# Substitutions in a helical minibinder against a hemerythrin-like protein

The target was a hemerythrin-like domain-containing protein from leotiomyceta, or possibly one domain of it.

Target sequence: MAQKNGSTPALNENGTKEQKLPPLSLKDFGAYNRLAAQMDQFHNHFRLAWNDLQNACAANWKRPNGQKPKQLINTGLRFCSQLDFHHKVEEEHVFPVLARKMPEFRQKQTLLSQHKKIHRGLAELEEYLEKCRSGEEDLELAEMKRLMDAFGEVLWAHLDEEVRTLQAENMRKYWTLEEMRSLPM

Starting binder sequence: SLTPKEQARIIAESNKGWTEEFIPEGEWLLAQKPGSETAYRAEVKRNIKEFKKTLANYKNFLKNL

The predicted pose of the binder on its target:
Amino acid sequence: MAQKNGSTPALNENGTKEQKLPPLSLKDFGAYNRLAAQMDQFHNHFRLAWNDLQNACAANWKRPNGQKPKQLINTGLRFCSQLDFHHKVEEEHVFPVLARKMPEFRQKQTLLSQHKKIHRGLAELEEYLEKCRSGEEDLELAEMKRLMDAFGEVLWAHLDEEVRTLQAENMRKYWTLEEMRSLPM
Amino acid sequence: SLTPKEQARIIAESNKGWTEEFIPEGEWLLAQKPGSETAYRAEVKRNIKEFKKTLANYKNFLKNL
Repeated sequence: MAQKNGSTPALNENGTKEQKLPPLSLKDFGAYNRLAAQMDQFHNHFRLAWNDLQNACAANWKRPNGQKPKQLINTGLRFCSQLDFHHKVEEEHVFPVLARKMPEFRQKQTLLSQHKKIHRGLAELEEYLEKCRSGEEDLELAEMKRLMDAFGEVLWAHLDEEVRTLQAENMRKYWTLEEMRSLPM
Repeated sequence: SLTPKEQARIIAESNKGWTEEFIPEGEWLLAQKPGSETAYRAEVKRNIKEFKKTLANYKNFLKNL
């Protein structure tokens, strides 16, 4: 008799996944999605700043006023500093709290592996731009682009992956609504 | 070690500071490309508007922490 159960909701392909949760109300969705929304806002700033730098490197200074070499160097250094510090705050104060219940935020997992690669890329880009700022090297747009390209794919994948990991449907697996209110952000 | 309240303060102060910084950076980006609207300029404008709301929220959070 099929009625004995069957409903294994897993039979809807959910059997290859954990479980299917009921739809969230708009209010509960907002509460569960809070960290993703805020993180995506900060990440969108980094996307815009990255695209500005890439355009300057690839388009031979095609900005309306033409960005001078010194201005581009300082803009690049500010990007490196901001992004590195953003990741440092996450690693010291946000990820350890989330990692209490969420494996995705623990050592050796995708997000922290991406941080490590991005940090190496930022360090190399920063070092080059500091030499340019001091006059030890001349700014070569092709070299700056090469240094950015060395970690750009990892950066963009990370900016999406972190927000995806924080989205409501994933957060609800680990946290109650009450716990969401106490999470750092 | 930090208490949860102290940790929340550090994170909120950091986020508030970035929001205070990102708003004028967005305005600077708009000033570099005057003229007709593009998808890029529209996104920068939207980002500024959202950061102004976020800044107000962090100010209130810190005031009541």

The 65-residue binder laid two helices, joined by a loop, across a mostly helical site. On its first helix, I10 and I11 met the target's H93, W18 lay against the target's F85 and H86, and F22 sat among the target's F42, H45 and F46. Further along, E25 formed a salt bridge with the target's R78. On the binder's second helix, Y40, E43, V44 and N47 gathered around the target's L48, while E50, F51 and T54 met the target's Q41.

All structures and changes in binding described here came from computation, not from experiment. Each mutant was built on and compared with the current lead, the best design up to that point, which at first was the starting binder.

## N to S at position 47

Changing N to S at position 47, in the second helix, was computed to be about neutral. Asparagine had hydrogen-bonded to the target's N44 and rested against its L48, whereas the shorter serine only grazed them. Elsewhere, the binder's I11 reached the target's M185, and its Y58 gained a hydrogen bond to the target's Q38. Either the asparagine's contacts were worth little or these gains offset them. The starting binder remained the current lead.

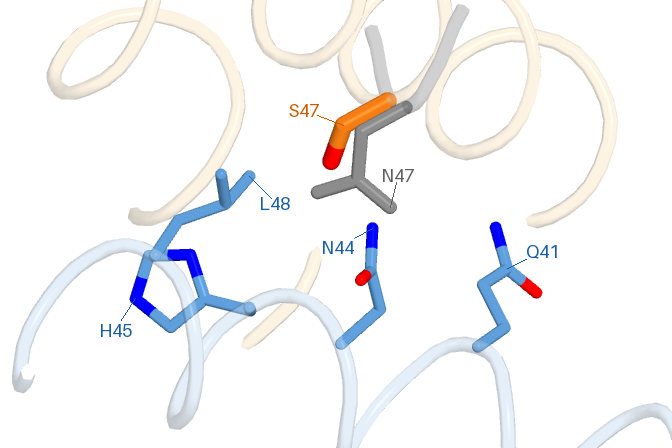
N to S at binder position 47, with the old side chain in gray, the new one in orange, and the target's Q41, N44, H45 and L48 in blue. Throughout, dashed lines are the polar contacts of just the one model drawn; the text goes by what most predictions agree on, which may be fewer bonds.

## F to Y at position 51

The substitution of F to Y at position 51 was computed to be unfavorable and was not kept. From the second helix, phenylalanine had nestled against the target's Q41, F42 and H45. The mutant could not be placed reliably on the target, so its contacts were unknown. Tyrosine adds only a hydroxyl, but burying that group without a hydrogen-bond partner is costly, which may have been the difficulty here.

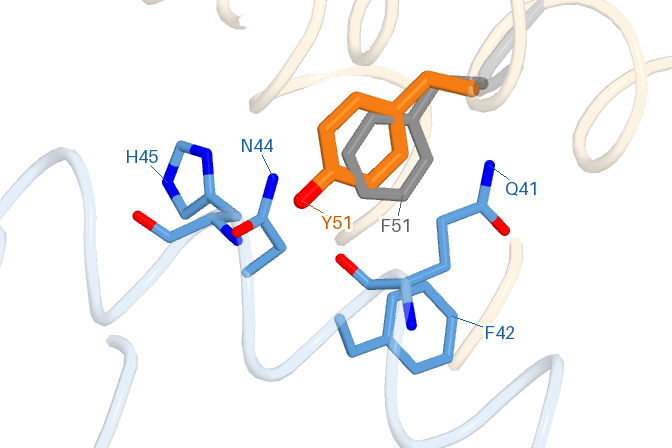
F to Y at binder position 51, with the mutant laid onto the current lead's pose beside the target's Q41, F42, N44 and H45.

## K to L at position 33 and T to M at position 54

Together, K to L at position 33 and T to M at position 54 were computed to be favorable. In the binder's loop, lysine had made no lasting contact, and leucine just brushed the target's W61. In the second helix, threonine's hydrogen bond to the target's Q41 gave way to methionine lying against the target's Q41 and F42. The binder's Y40 also gained a hydrogen bond to the backbone of the target's L48.

A flexible, nonpolar methionine suits an aromatic neighbour, which offers a plausible explanation, although neither substitution was tested alone. Both entered the current lead.

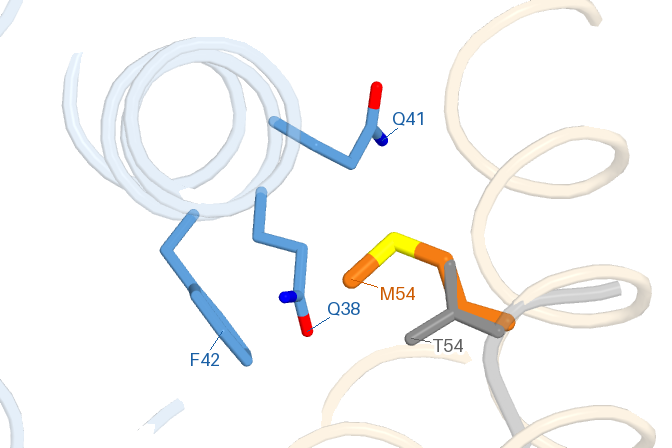
T to M at binder position 54, near the target's Q38, Q41 and F42.

## F to H at position 22

A strongly unfavorable result was computed for F to H at position 22, and the current lead stood. This first-helix phenylalanine had fitted into the cluster of rings formed by the target's F42, H45 and F46. With histidine, no dependable bound arrangement emerged. Histidine is also a flat ring, but it is smaller and much more polar, so it probably made a poor partner for the target's phenylalanines.

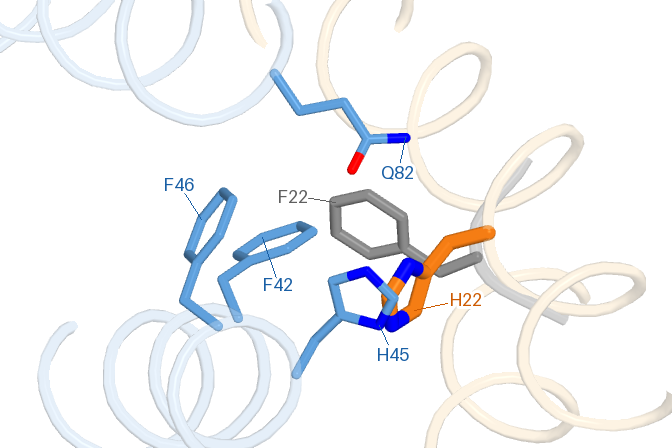
F to H at binder position 22, with the mutant overlaid on the current lead's pose among the target's F42, H45, F46 and Q82.

## F to Y at position 22 and E to K at position 25

The mutant combining F to Y at position 22 with E to K at position 25 was computed to be highly unfavorable and was set aside. Its position on the target was too uncertain to read contacts from. Tyrosine would have brought a hydroxyl into the target's aromatic cluster. Lysine would have put a positive charge where glutamate had paired with the target's positive R78 and hydrogen-bonded to its H45 and Q82. Either substitution, or both, could have been responsible.

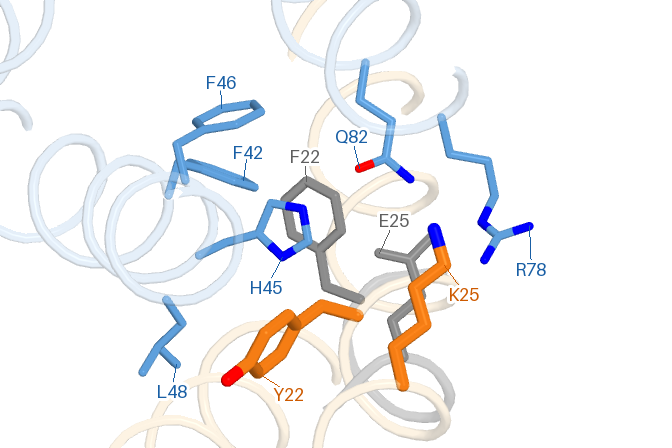
F to Y at binder position 22 and E to K at position 25, with the target's F42, H45, F46, L48, R78 and Q82.

## S to F at position 14

Changing S to F at position 14, in the first helix, was computed to be strongly favorable. Serine had scarcely reached the target's F85 and V89, while phenylalanine settled against both. Far away in the loop, the binder's P34 also picked up contact with the target's W61.

The likely explanation was that a small polar residue had left a hydrophobic patch uncovered, and the large ring now shielded it from water. This mutant became the current lead.

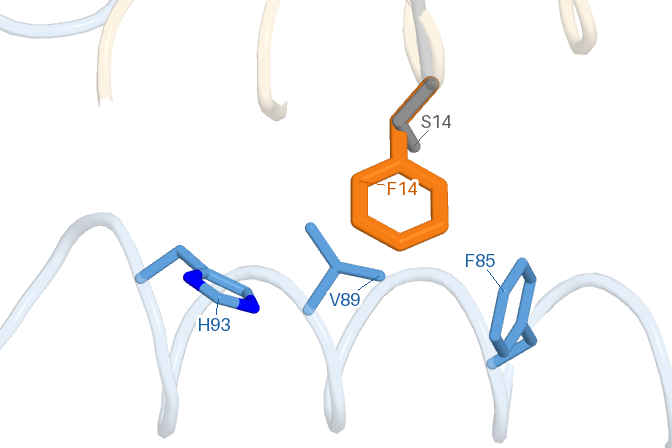
S to F at binder position 14, facing the target's F85, V89 and H93.

## W to T at position 18 and N to S at position 47

The pairing of W to T at position 18 and N to S at position 47 was computed to be favorable, and both were carried forward. In the current lead, tryptophan had spanned the target's F42, F85, H86 and V89, of which threonine kept only F42. At position 47, serine preserved the hydrogen bonding that asparagine had by then made with the target's Q41, but gave up the target's L48.

Because the serine had been neutral in the starting binder, position 18 was the likelier source of the gain, though the background had since changed. The contacts did not explain the improvement. Possibly tryptophan had become crowded by the binder's F14, one helical turn away.

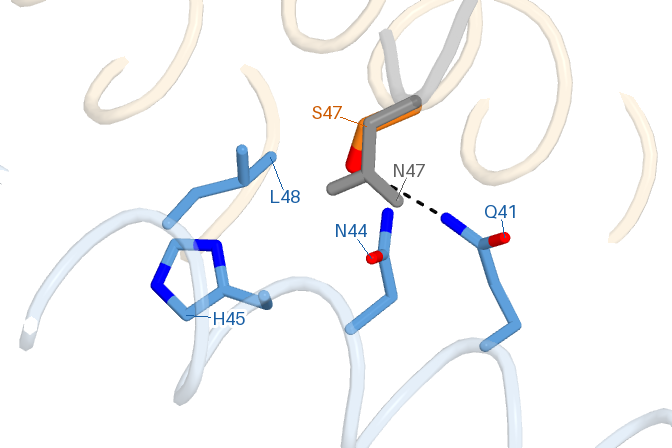
N to S at binder position 47, alongside the target's Q41, N44, H45 and L48.

## I to Y at position 11 and M to Y at position 54

An unfavorable effect was computed for I to Y at position 11 with M to Y at position 54, so neither was retained. Tyrosine at position 11 kept isoleucine's contacts with the target's V94, P184 and M185 but traded the target's H93 for V89. Tyrosine at position 54 still met the target's Q38 and Q41 but lost methionine's contact with its F42.

New contacts from the binder's N15 and F61 to the target's M185 did not rescue the mutant. The rigid rings may have fitted less well than the aliphatic chains, but the two positions could not be judged separately.

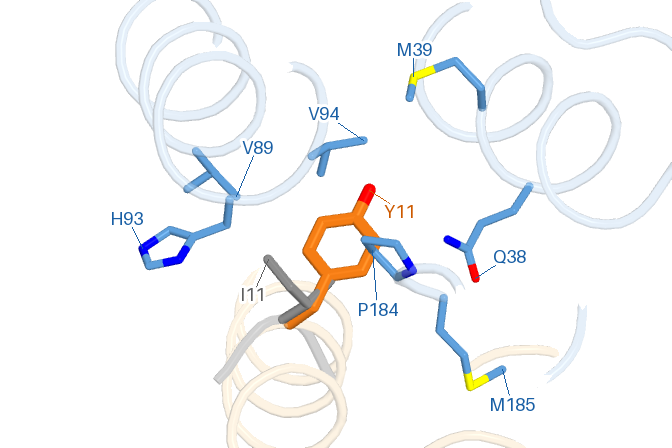
I to Y at binder position 11, with target residues including V89, H93, V94, P184 and M185.

## Y to K at position 40

Changing Y to K at position 40, early in the second helix, made little computed difference. Tyrosine had lain against the target's L48 and N51 and hydrogen-bonded to the target backbone at L48 and D52. Lysine found no stable partner. Meanwhile, the binder's W28 reached the target's T75, and its L29 met the target's L48 and A49, perhaps compensating. The current lead kept its tyrosine.

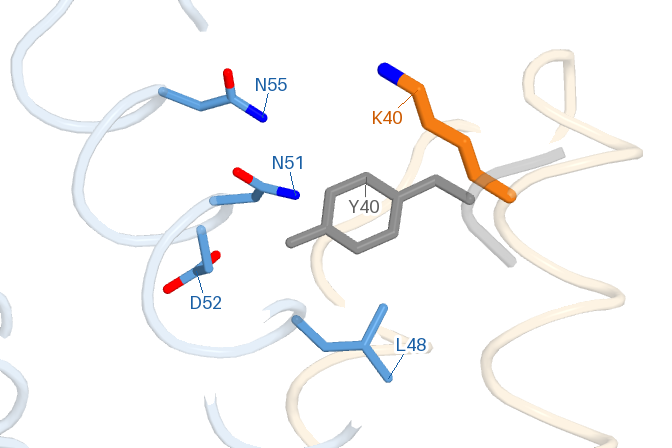
Y to K at binder position 40, near the target's L48, N51, D52 and N55.

## F to S at position 22

The substitution of F to S at position 22 was computed to be very unfavorable and went no further. Phenylalanine had touched the target's F42, H45, F46 and Q82, and without it the model gave no trustworthy complex. Serine probably left that space unfilled. Histidine, tyrosine and serine differ widely in size but are all more polar than phenylalanine, which suggested a need for a fully nonpolar side chain here.

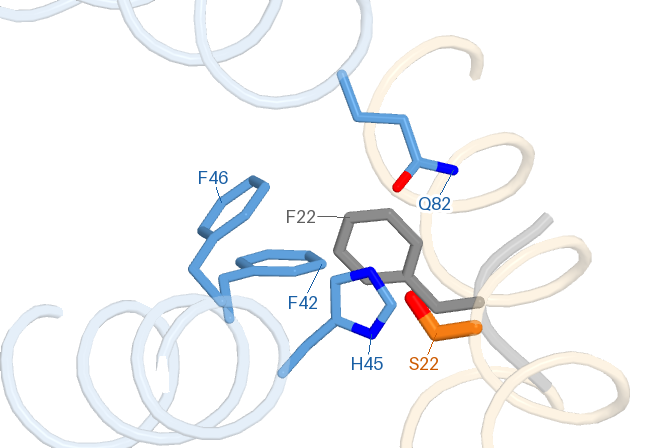
F to S at binder position 22, amid the target's F42, H45, F46 and Q82.

## Y to M at position 40 and M to S at position 54

Combining Y to M at position 40 with M to S at position 54 was computed to be unfavorable, leaving the current lead in place. Methionine at position 40 lay along the target's L48, N51 and D52 without tyrosine's hydrogen bonds. Serine at position 54 hydrogen-bonded to the target's Q41 but no longer covered its Q38 and F42.

Since position 40 had tolerated lysine, suspicion fell on position 54, without proof. Of the residues tried there, only methionine reached the target's F42.

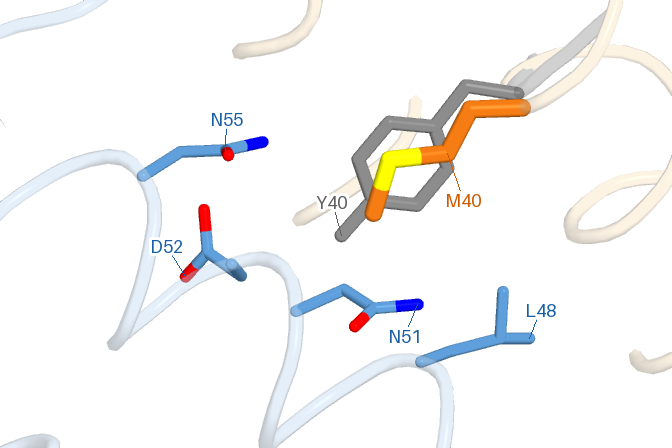
Y to M at binder position 40, beside the target's L48, N51, D52 and N55.

## E to G at position 50

Predicted binding was essentially unchanged by E to G at position 50. Glutamate had leaned on the target's Q41 from the second helix, and glycine hardly touched it. The binder's S47 also lost a hydrogen bond to that residue, and its I11 lost contact with the target's M185. These interactions apparently mattered little, and the substitution was not adopted.

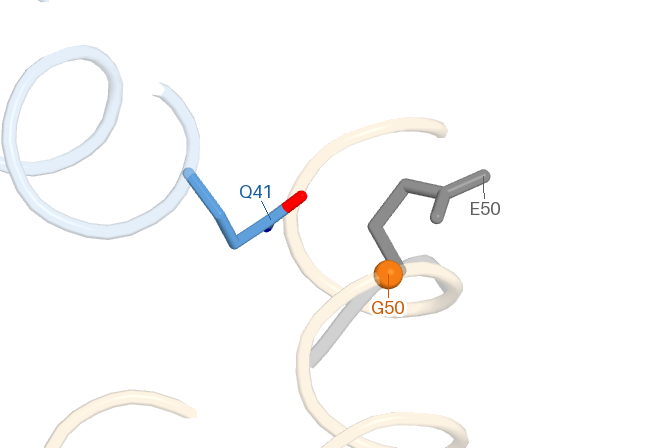
E to G at binder position 50, next to the target's Q41.

## N to W at position 57

The mutant carrying N to W at position 57 was computed to be favorable. Asparagine, late in the second helix, had made no consistent contact, whereas tryptophan reached the target's R34 and Q38. Its broad ring can lie against the long side chains of arginine and glutamine, and probably helped by extending the interface.

On the binder's first helix, Q7 and A8 gained contact with the target's V97 and P184, respectively, and N15 hydrogen-bonded to the backbone of the target's M185. The binder's Y58 lost its hydrogen bond to the target's Q38. The tryptophan joined the current lead.

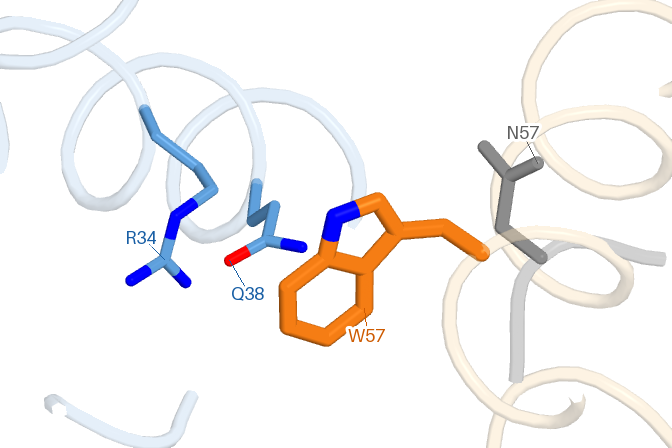
N to W at binder position 57, by the target's R34 and Q38.

## Y to K at position 40, with W57 in the binder

On this background, Y to K at position 40 was again computed to be roughly neutral and was not kept. Tyrosine's backbone hydrogen bonds to the target and its contacts with the target's L48 and W61 disappeared, and lysine formed nothing steady in their place. The binder's E43 gained the target's L48, while its Q32 and L33 lost packing against the target's R63 and W61. The repeated result suggested that a well-connected residue can still be dispensable.

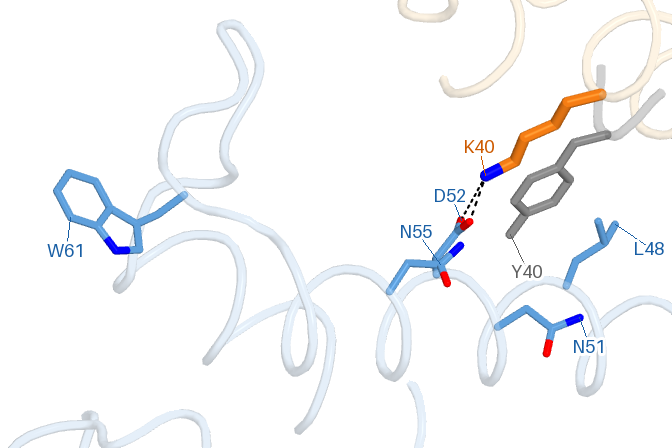
Y to K at binder position 40, with the target's L48, N51, D52, N55 and W61.

## F to L at position 14 and E to Q at position 25

Taken together, F to L at position 14 and E to Q at position 25 were computed to be neither favorable nor unfavorable. Leucine held on to the target's V89 but not its F85 or H93. Glutamine exchanged the salt bridge for uncharged contact with the target's R78, kept the hydrogen bond to its Q82 and added one to its H45. Both conservative substitutions may have been tolerated, or one may have offset the other. The current lead did not change.

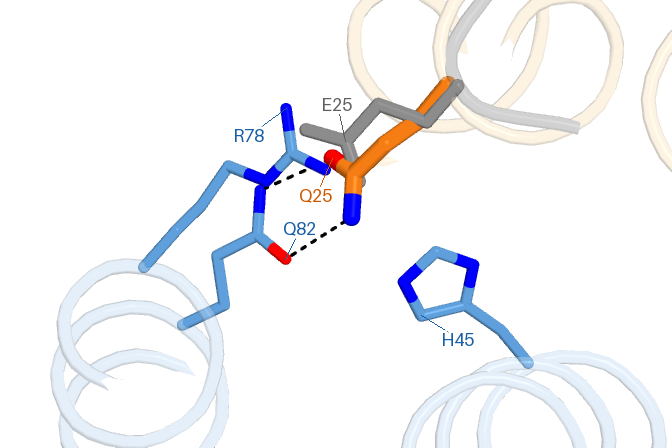
E to Q at binder position 25, near the target's H45, R78 and Q82.

## The resulting design

The best design was the mutant that introduced W57, and its predicted binding was far more favorable than that of the starting binder. It also carried F14, T18, L33, S47 and M54, and its interface was modelled with confidence.

Final binder sequence: SLTPKEQARIIAEFNKGTTEEFIPEGEWLLAQLPGSETAYRAEVKRSIKEFKKMLAWYKNFLKNL

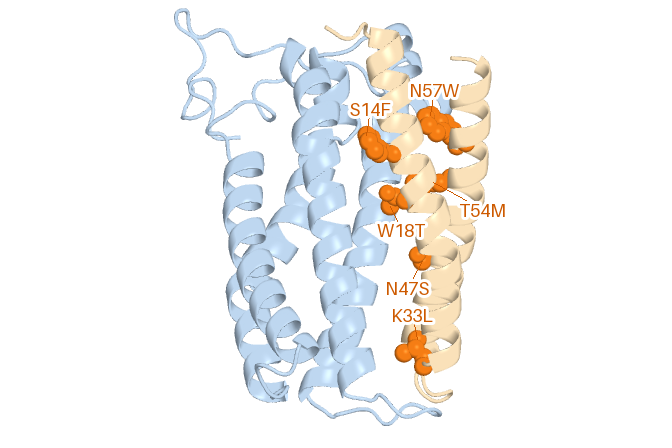
The whole final complex, with the target in pale blue, the binder in pale orange and the side chains that differ from the start as orange spheres.

## What this target wanted from a binder

The predictions favored a nonpolar core around the target's F42, H45 and F46, supplied by phenylalanines at binder positions 22 and 51 and probably helped by methionine at 54. They also favored a sizeable hydrophobic residue at binder position 14, over the target's F85 and V89, and tryptophan at 57, against the target's R34 and Q38. With F14 in the binder, a small threonine at 18 appeared preferable to tryptophan.

Binder position 25 suited glutamate, or apparently glutamine, facing the target's R78 and Q82, while binder positions 40, 47 and 50 tolerated the substitutions tried alone. The predictions argued against polar replacements at binder position 22 and an added hydroxyl at 51. Less certainly, because they appeared only in paired substitutions, the binder residues to avoid included lysine at 25, tyrosine at 11, and tyrosine or serine at 54.